Client: My starting design is an antibody Fv against bacterial coenzyme PQQ synthesis protein D (PqqD).

The Fv: VH: QVQLVQSGAEVKKPGSSVKVSCKASGYTSRTDIYEWVRQAPGQGLEWMGIILPGLGKTDYNQRFKGRVTITADESTSTAYMELSSLRSEDTAVYYCARKKRPKVPVLDLWGQGTLVTVSS VL: DIVMTQTPLSLSVTPGQPASISCRSSQSLLYGYGQNLLHWYLQKPGQSPQLLIYEASNRFSGVPDRFSGSGSGTDFTLKISRVEAEDVGVYYCMQQLQTPLTFGQGTKLEIK

The target: MNLNQTVIFVETVFAQKVDGEMVLLDMESENYFGLDEVGTAIWQAMQEYGTLQEVFNALLEQYAVEEEVLKKDLSDFVDKLVESGLVEVKEN

A model of the two together, with the target as the first chain:
């Protein structure tokens, strides 16, 4: 993961917040994925901000978390979403 | 072609419960999402709740404050909505709805509705 | 909860004339970079709701092209370019961004 990247939401993946947690439905694979509270916060930040750097900065200000911990958690989350085909990333 | 067929109309007394069924025919999937919406006479549409059977996840409109329970039986492709402690203001047509798979991510498939009348 | 406010609540239209219905949400309905999780339904007398427009602006299959949707974020509009007798019923906007799913109050369209 590179903080200069921007997340591209896959058009066949439908997202809906259910009881405070994001549910992702992949219409092509016919699978759905539940995000926990932290994953939901990251997903929503990715929808609001442009680059992953902006997402990181917003999450760092919003949560009392160590910078290196947040960087790793954000990287792991995005990498997992890319591996699962739920998002794509592009360079700016 | 998928249809949602609901159970028939019911007349209930205050304080009792009602359980409405919604059977899907045609193609069904473990990713099917069922939602329930009601409409009191002359009133608008009111969302009641959702079940995602593949995640074991439900959510309910807080206005019902624990009176509603939504379940699904994948083996029979049937969703159920149970509303307890019925009041006269629960008189309504109850609809089940589902996403039509796989092309549209929105509730485009609705059952015919089930009239529940709660009379003292 | 996301509050959906619909105006007008009633509309009486001469056949062949345009109609416009407004829907406002209490928070943004944007998903991703351009998708608004706002949908329009028509409920004809005695029938279940039927989908007209999904994601603010996309006509559902079989919906006549006289129906169009526009708007983004919190403000949305459904337009009928030329109202026909078959368009009679109650129109609802609905958000599908998060539970509870919420509808506007409805706009009853009648022919005058």
């Amino acid at each position: 993961m590179n903080l200069n990247q921007t997340v591209i939401f896959v058009e066949t993946v439908f997202a809906q917040k259910v009881d405070g947690e994001m549910v992702l439905l992949d219409m092509e694979s016919e699978n759905y994925f539940g995000l926990d509270e932290v994953g939901t916060a990251i997903w929503q930040a990715m929808q609001e901000y442009g680059t992953l750097q902006e997402v990181f900065n917003a999450l760092l200000e919003q949560y009392a978390v160590e910078e290196e911990v947040l960087k790793k958690d954000l990287s792991d989350f995005v990498d997992k979403l890319v591996e699962s085909g739920l998002v794509e990333v592009k360079e700016n | 072609q998928v249809q949602l067929v609901q159970s028939g109309a019911e007349v209930k007394k205050p304080g009792s419960s009602v359980k409405v069924s919604c059977k899907a025919s045609g193609y069904t999937s473990r990713t099917d999402i069922y939602e329930w919406v009601r409409q009191a006479p002359g009133q608008g549409l009111e969302w009641m709740g959702i079940i995602l059977p593949g995640l074991g996840k439900t959510d309910y409109n807080q206005r019902f404050k624990g009176r509603v329970t939504i379940t699904a039986d994948e083996s029979t492709s049937t969703a159920y909505m149970e509303l307890s402690s019925l009041r006269s203001e629960d008189t309504a047509v109850y609809y089940c709805a589902r996403k039509k798979r796989p092309k549209v991510p929105v509730l485009d498939l609705w059952g015919q509705g089930t009239l529940v009348t709660v009379s003292s | 909860d996301i509050v959906m406010t619909q105006t007008p609540l009633s509309l009486s239209v001469t056949p062949g004339q345009p109609a416009s219905i407004s829907c406002r949400s209490s928070q943004s309905l944007l998903y991703g970079y351009g998708q608004n999780l706002l949908h329009w339904y028509l409920q004809k007398p005695g029938q279940s709701p039927q989908l007209l427009i999904y994601e603010a602006s996309n006509r559902f299959s079989g919906v006549p092209d006289r129906f169009s949707g526009s708007g983004s974020g919190t403000d949305f509009t459904l337009k009928i370019s030329r109202v026909e007798a078959e368009d009679v019923g109650v129109y609802y906007c609905m958000q599908q961004l998060q539970t509870p799913l919420t509808f506007g109050q409805g706009t009853k369209l009648e022919i005058k």

How does it sit?

Consultant: All structures and binding outcomes here are computed, not measured. Numbering runs sequentially along each chain. VH CDR-H2 covers target V18, V23 and Y32, while CDR-H1 lies against target E30 to Y32. VL CDR-L3 pairs backbone to backbone with target K17, and CDR-L1 reaches target F9, A15, W43 and Q47.

Client: In the first round, does VH L52N outperform this parent sequence?

Consultant: No, it is predicted to underperform badly. VH L52 rests against target V18, V23 and Y32, and with asparagine no reliable pose emerges. A polar amide probably suits this greasy patch poorly.

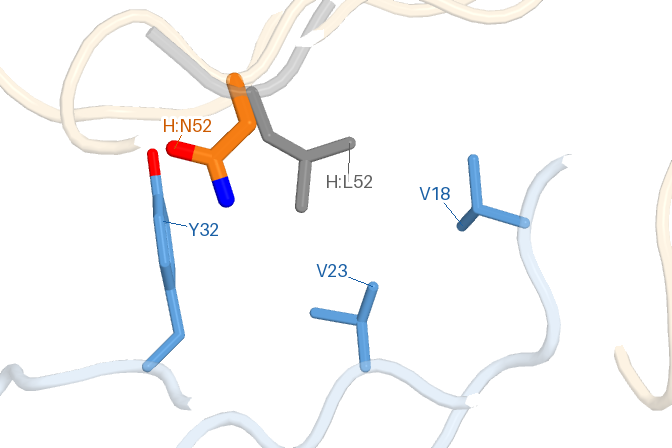
VH L52N overlaid on the parent pose, with the old side chain gray, the new one orange, and target V18, V23 and Y32 blue. Each close-up shows one of several predicted models, with close polar atoms joined by dashes; only those that persist from model to model count as bonds in the text.

Client: Would VL Y31F with VL L101S raise or lower binding?

Consultant: Neither; predicted binding is about the same, so the parent sequence stays. Phenylalanine keeps the ring contacts with target A15, W43 and Q47 but, lacking the hydroxyl, loses a hydrogen bond to the target V13 backbone. Serine hydrogen-bonds to target Q16, which leucine only grazes.

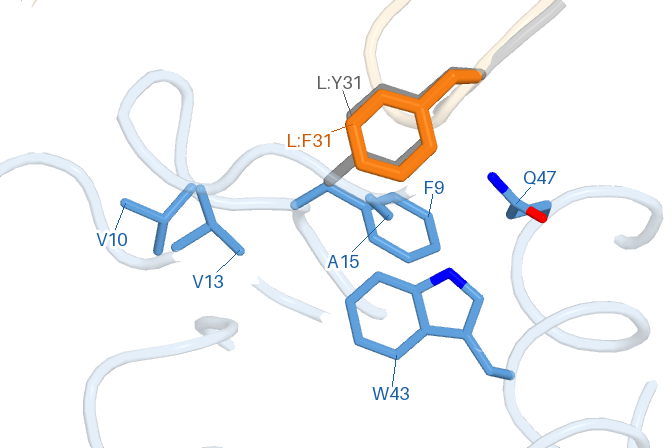
VL Y31F beside target F9, V10, V13, A15, W43 and Q47.

Client: How would you classify VH I50T for affinity?

Consultant: Neutral in the prediction, so it is not kept. Isoleucine brushes target Q16 and V18, threonine only V18. Elsewhere, VH I33 gains contact with target L25, and VH R101 loses its salt bridge to target E30.

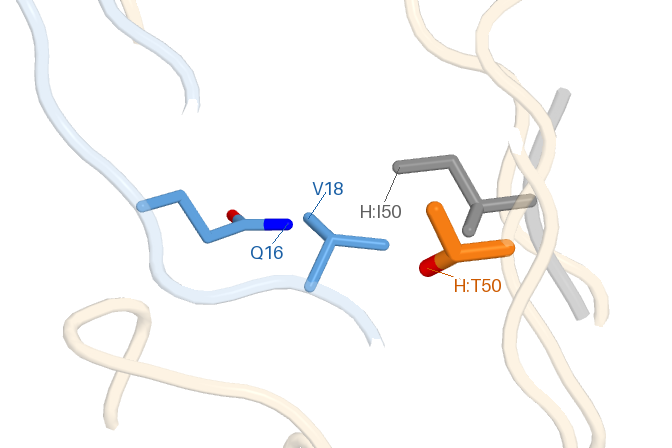
VH I50T near target Q16 and V18.

Client: Would VH P102K with VL T99G strengthen the grip?

Consultant: No, the modelled grip is far weaker, with no dependable pose. In the parent sequence, VH P102 hardly reaches target M27, whereas VL T99 touches target V18 and hydrogen-bonds to the K17 and D19 backbones. Glycine may loosen that pairing, but either edit could be responsible.

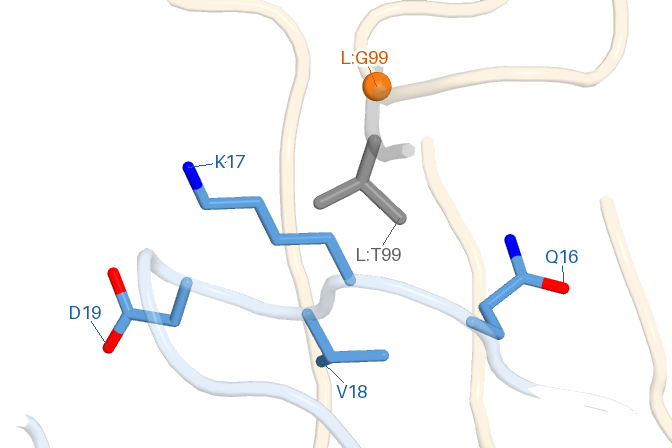
VL T99G beside target Q16 to D19.

Client: Does VL L101Y improve binding, or is it a liability?

Consultant: It's a large predicted liability. Leucine just reaches target Q16, and the tyrosine variant finds no convincing placement. Since serine is tolerated there alongside VL Y31F, the ring may simply be too big.

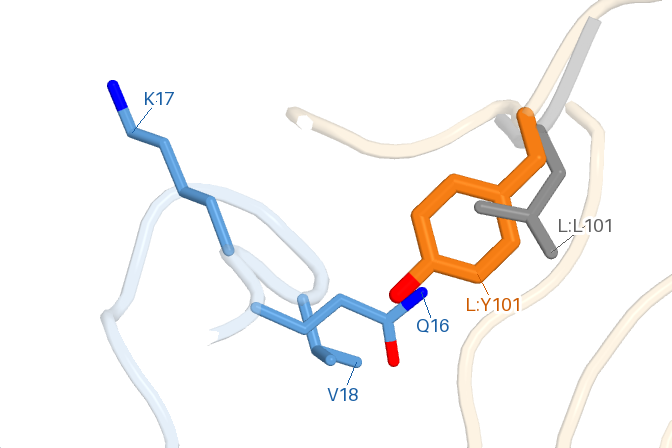
VL L101Y overlaid on the parent pose, near target Q16, K17 and V18.

Client: Does VH D59R improve binding?

Consultant: No, computed binding is much worse, and the pose becomes uncertain. VH D59 sits near the like charge of target D19, so reversal looks attractive. But it also hydrogen-bonds to that residue's backbone, an arrangement the longer arginine probably cannot reproduce.

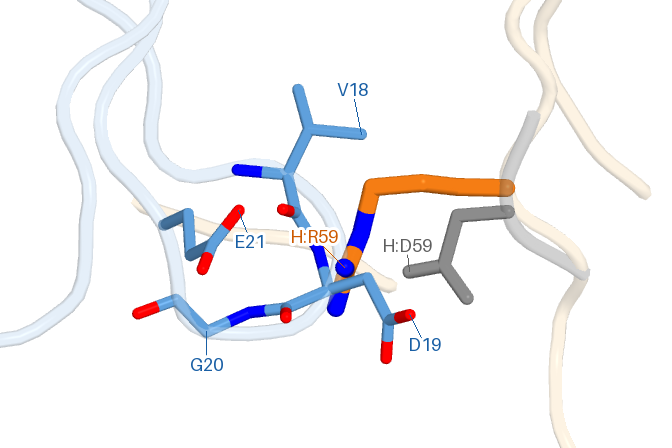
VH D59R overlaid on the parent pose, near target V18 to E21.

Client: Is it fair to say VH G54A with VH K57L outperforms the parent sequence?

Consultant: No, it is predicted to fall far short, without a trustworthy pose. The VH G54 backbone hydrogen-bonds to target Y32, while VH K57 lies on target V18 and V23 and forms a salt bridge with E21. Leucine cannot make that bridge, though the edits' effects are not separated.

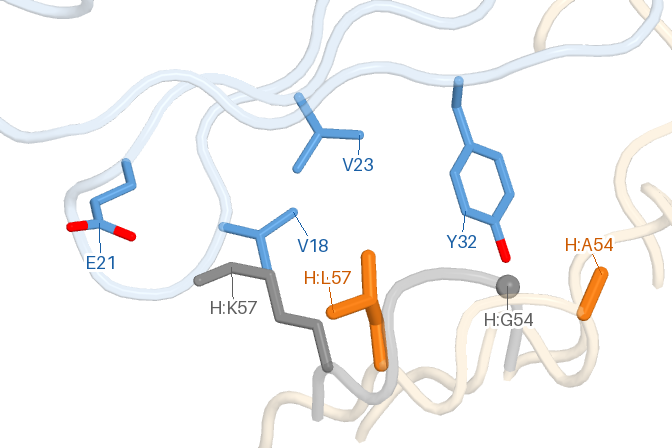
VH K57L and G54A overlaid on the parent pose, near target V18, E21, V23 and Y32.

Client: Should I expect VH V106T to raise or lower binding?

Consultant: Raise it greatly, by the prediction, so this becomes the parent sequence. Neither side chain makes steady contact with the target. Elsewhere, VH R30 gains contact with target E30 and VH L55 with target G34, while VH R101 loses its bridge to target E30. The hydroxyl might reshape CDR-H3, but the contacts don't readily explain so large a gain.

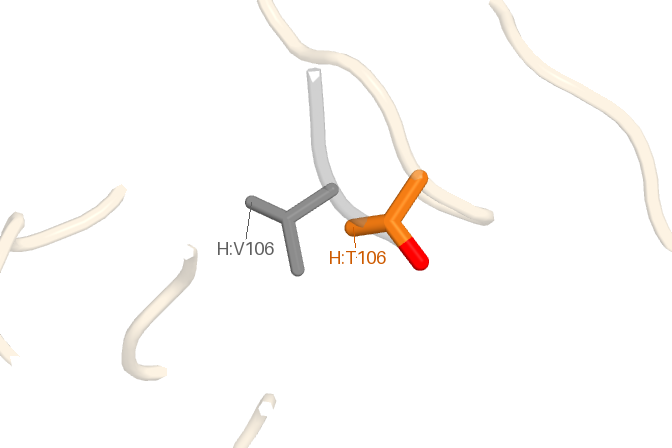
VH V106T, with no target residue close enough to draw.

Client: Is VL Y33N with VL T99L affinity-enhancing, affinity-reducing or neutral?

Consultant: Strongly affinity-reducing, as modelled. VL Y33 now only skims target V7 and F9, and asparagine skims F9 alone. Leucine meets target Q16 but gives up threonine's hold on K17, V18 and D19. The pose shifts, and VH loses contacts with target E30 and Y32.

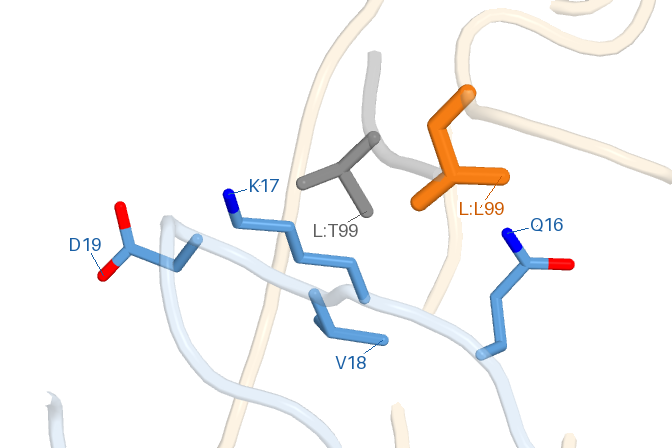
VL T99L in the paired variant, beside target Q16 to D19.

Client: Would VL T99L alone tighten the grip?

Consultant: No, the expected grip is much weaker, and no clear pose emerges. This edit is therefore damaging by itself. Threonine's small size and hydroxyl probably suit the close approach to the backbone of target K17 to D19.

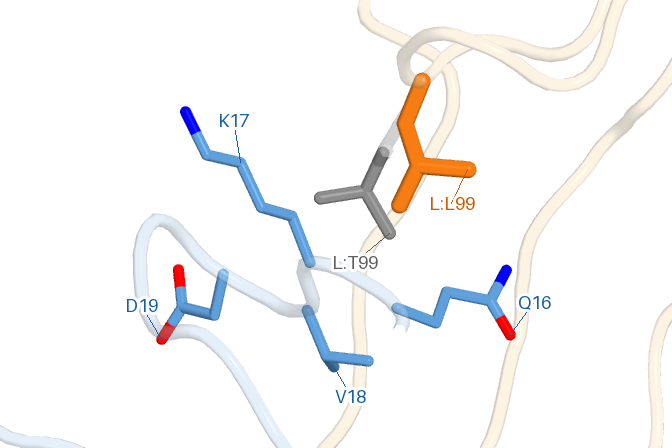
VL T99L alone, beside target Q16 to D19.

Client: Is VL L97D with VL Q98L an improvement or a liability?

Consultant: A serious predicted liability, leaving the pose unresolved. VL L97 pairs its backbone with target K17, and VL Q98 leans on that same lysine. Changing both may disturb the loop's shape, but neither can be blamed individually.

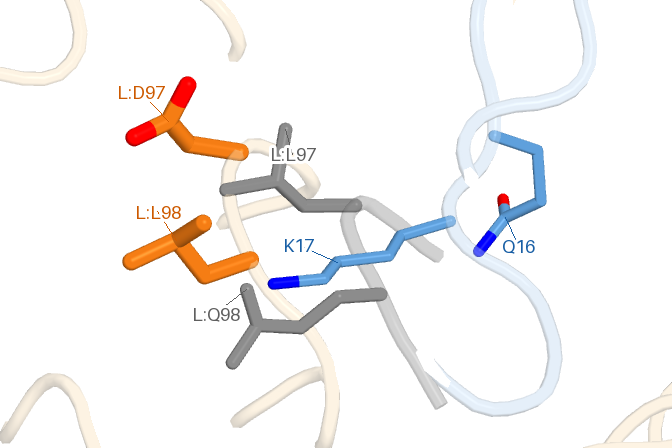
VL L97D and Q98L beside target Q16 and K17.

Client: Does VH G54M with VH P102Y improve binding?

Consultant: No, predicted binding is far worse, with no credible placement. The glycine backbone bonds to target Y32, and the proline now rests on target E30. Both residues have unusual backbone preferences, so either replacement could distort its loop.

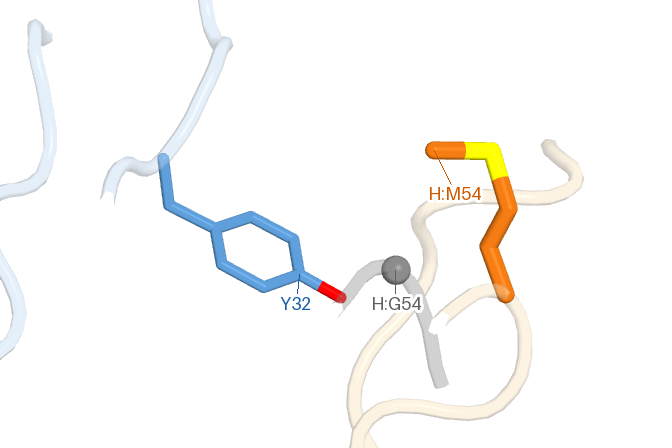
VH G54M overlaid on the parent pose, near target Y32.

Client: Does VH L55Y outperform the parent sequence?

Consultant: No, it is computed to underperform by a wide margin. Leucine spans target V23, Y32, F33 and G34, while tyrosine keeps only V23 and Y32. Neighbouring VH contacts rearrange, and VH T31 loses its hydrogen bond to the target E30 backbone. The rigid ring seems a poorer fit.

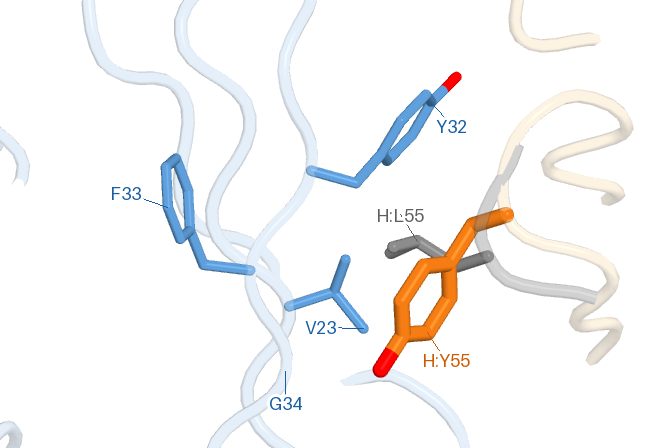
VH L55Y near target V23, Y32, F33 and G34, with the parent overlaid on the new pose.

Client: With VH V106T in place, would VL L101Y raise or lower binding?

Consultant: Lower it sharply, the prediction says. Leucine's light touch on target Q16 again gives way to an uncertain pose, consistent with too little room for a ring.

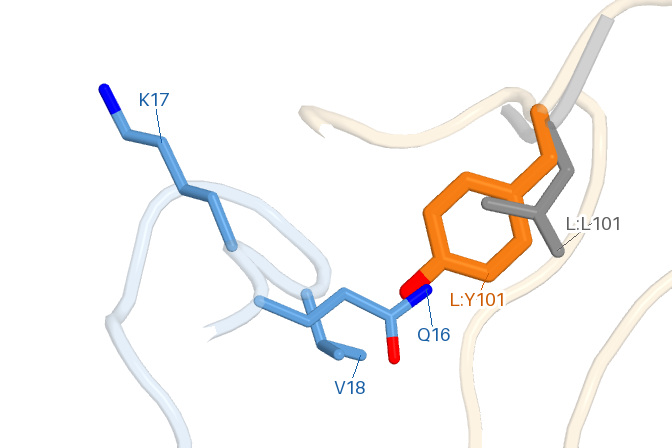
VL L101Y overlaid on the current parent pose, near target Q16, K17 and V18.

Client: How would you classify VH G54Y?

Consultant: Strongly affinity-reducing in the prediction. Tyrosine lies against target Y32, but the backbone hydrogen bond to it disappears, as does the bond from VH T31 to target E30. Glycine probably permits a local geometry that side chains disrupt.

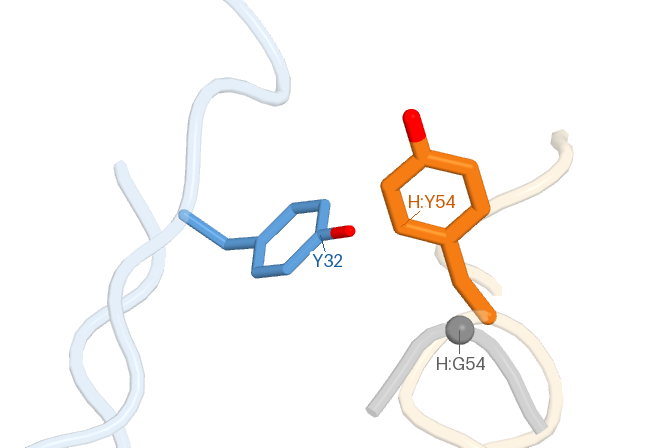
VH G54Y beside target Y32.

Client: Would VH P102E with VL T99L strengthen the grip?

Consultant: No, it weakens the modelled grip. Glutamate loses proline's contact with target E30, and leucine again trades target K17, V18 and D19 for Q16. The drop is milder than with VL T99L alone, so glutamate may compensate somewhat, though the contacts don't show how.

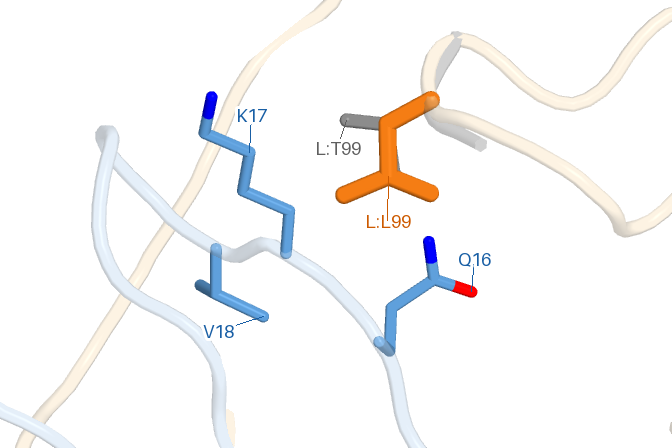
VL T99L near target Q16, K17 and V18, with the parent overlaid on the new pose.

Client: Is VH L52Y a help or a liability?

Consultant: A major predicted liability. Leucine nestles against target V23 and Y32, and tyrosine yields no settled pose. With asparagine also faring badly, this site appears to need both nonpolar character and moderate size.

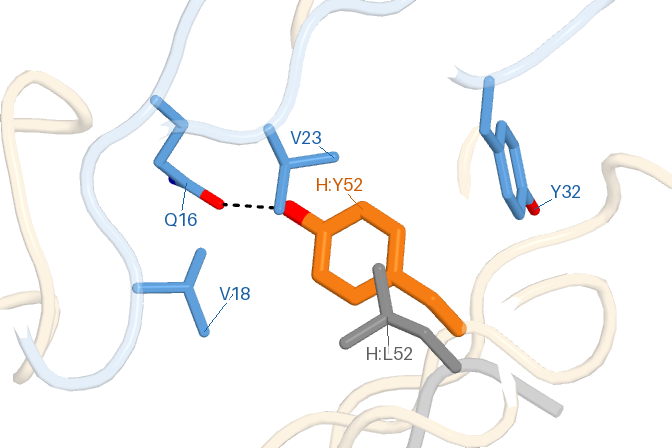
VH L52Y near target Q16, V18, V23 and Y32.

Client: Does VH R30K with VL E55V improve binding?

Consultant: Yes, predicted binding improves, and both edits join the parent sequence. Lysine stays against target E30 and bonds to it through its own backbone, replacing arginine's hydrogen bond to the target S29 backbone. Valine, like glutamate, only grazes target F14, but VL Q35 now settles against that ring. Removing a charge near F14 may help, though neither edit is isolated.

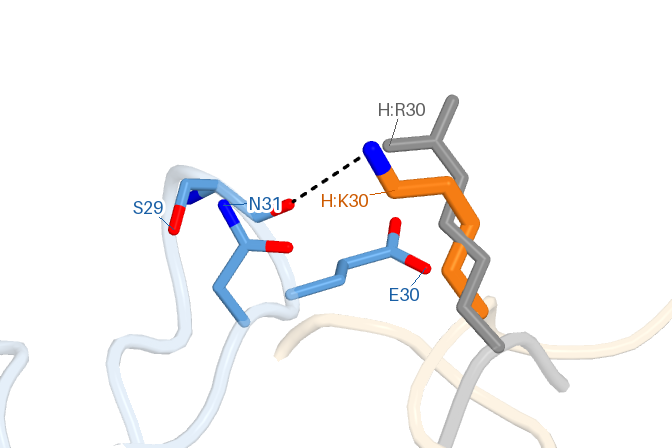
VH R30K beside target S29, E30 and N31.

Client: Which design is best overall?

Consultant: The one carrying VH V106T, VH R30K and VL E55V. It has a confidently modelled interface and is predicted to bind far better than the start.

Its sequence: VH: QVQLVQSGAEVKKPGSSVKVSCKASGYTSKTDIYEWVRQAPGQGLEWMGIILPGLGKTDYNQRFKGRVTITADESTSTAYMELSSLRSEDTAVYYCARKKRPKVPTLDLWGQGTLVTVSS VL: DIVMTQTPLSLSVTPGQPASISCRSSQSLLYGYGQNLLHWYLQKPGQSPQLLIYVASNRFSGVPDRFSGSGSGTDFTLKISRVEAEDVGVYYCMQQLQTPLTFGQGTKLEIK

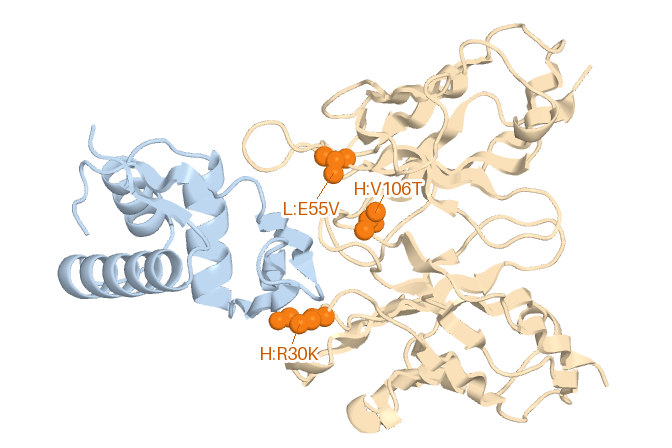
The whole final complex, with the target pale blue, the binder pale orange and the changed side chains as orange spheres.

Client: What does this target want from a binder?

Consultant: The predictions favor preserving two anchors. Around target V23 and Y32, they favor medium-sized nonpolar leucines at VH 52 and 55, with glycine at VH 54. Along target K17 to D19, they favor backbone pairing from VL L97 and T99, with a small hydroxyl-bearing side chain at VL 99 and aspartate at VH 59. VH K57 offers a positive charge to target E21, though its individual worth is unsettled.

The predicted gains lie outside those anchors: threonine at VH 106, and lysine at VH 30 together with valine at VL 55. The predictions disfavor tyrosine at VH 52, 54 or 55 or at VL 101, asparagine at VH 52, arginine at VH 59, and leucine at VL 99.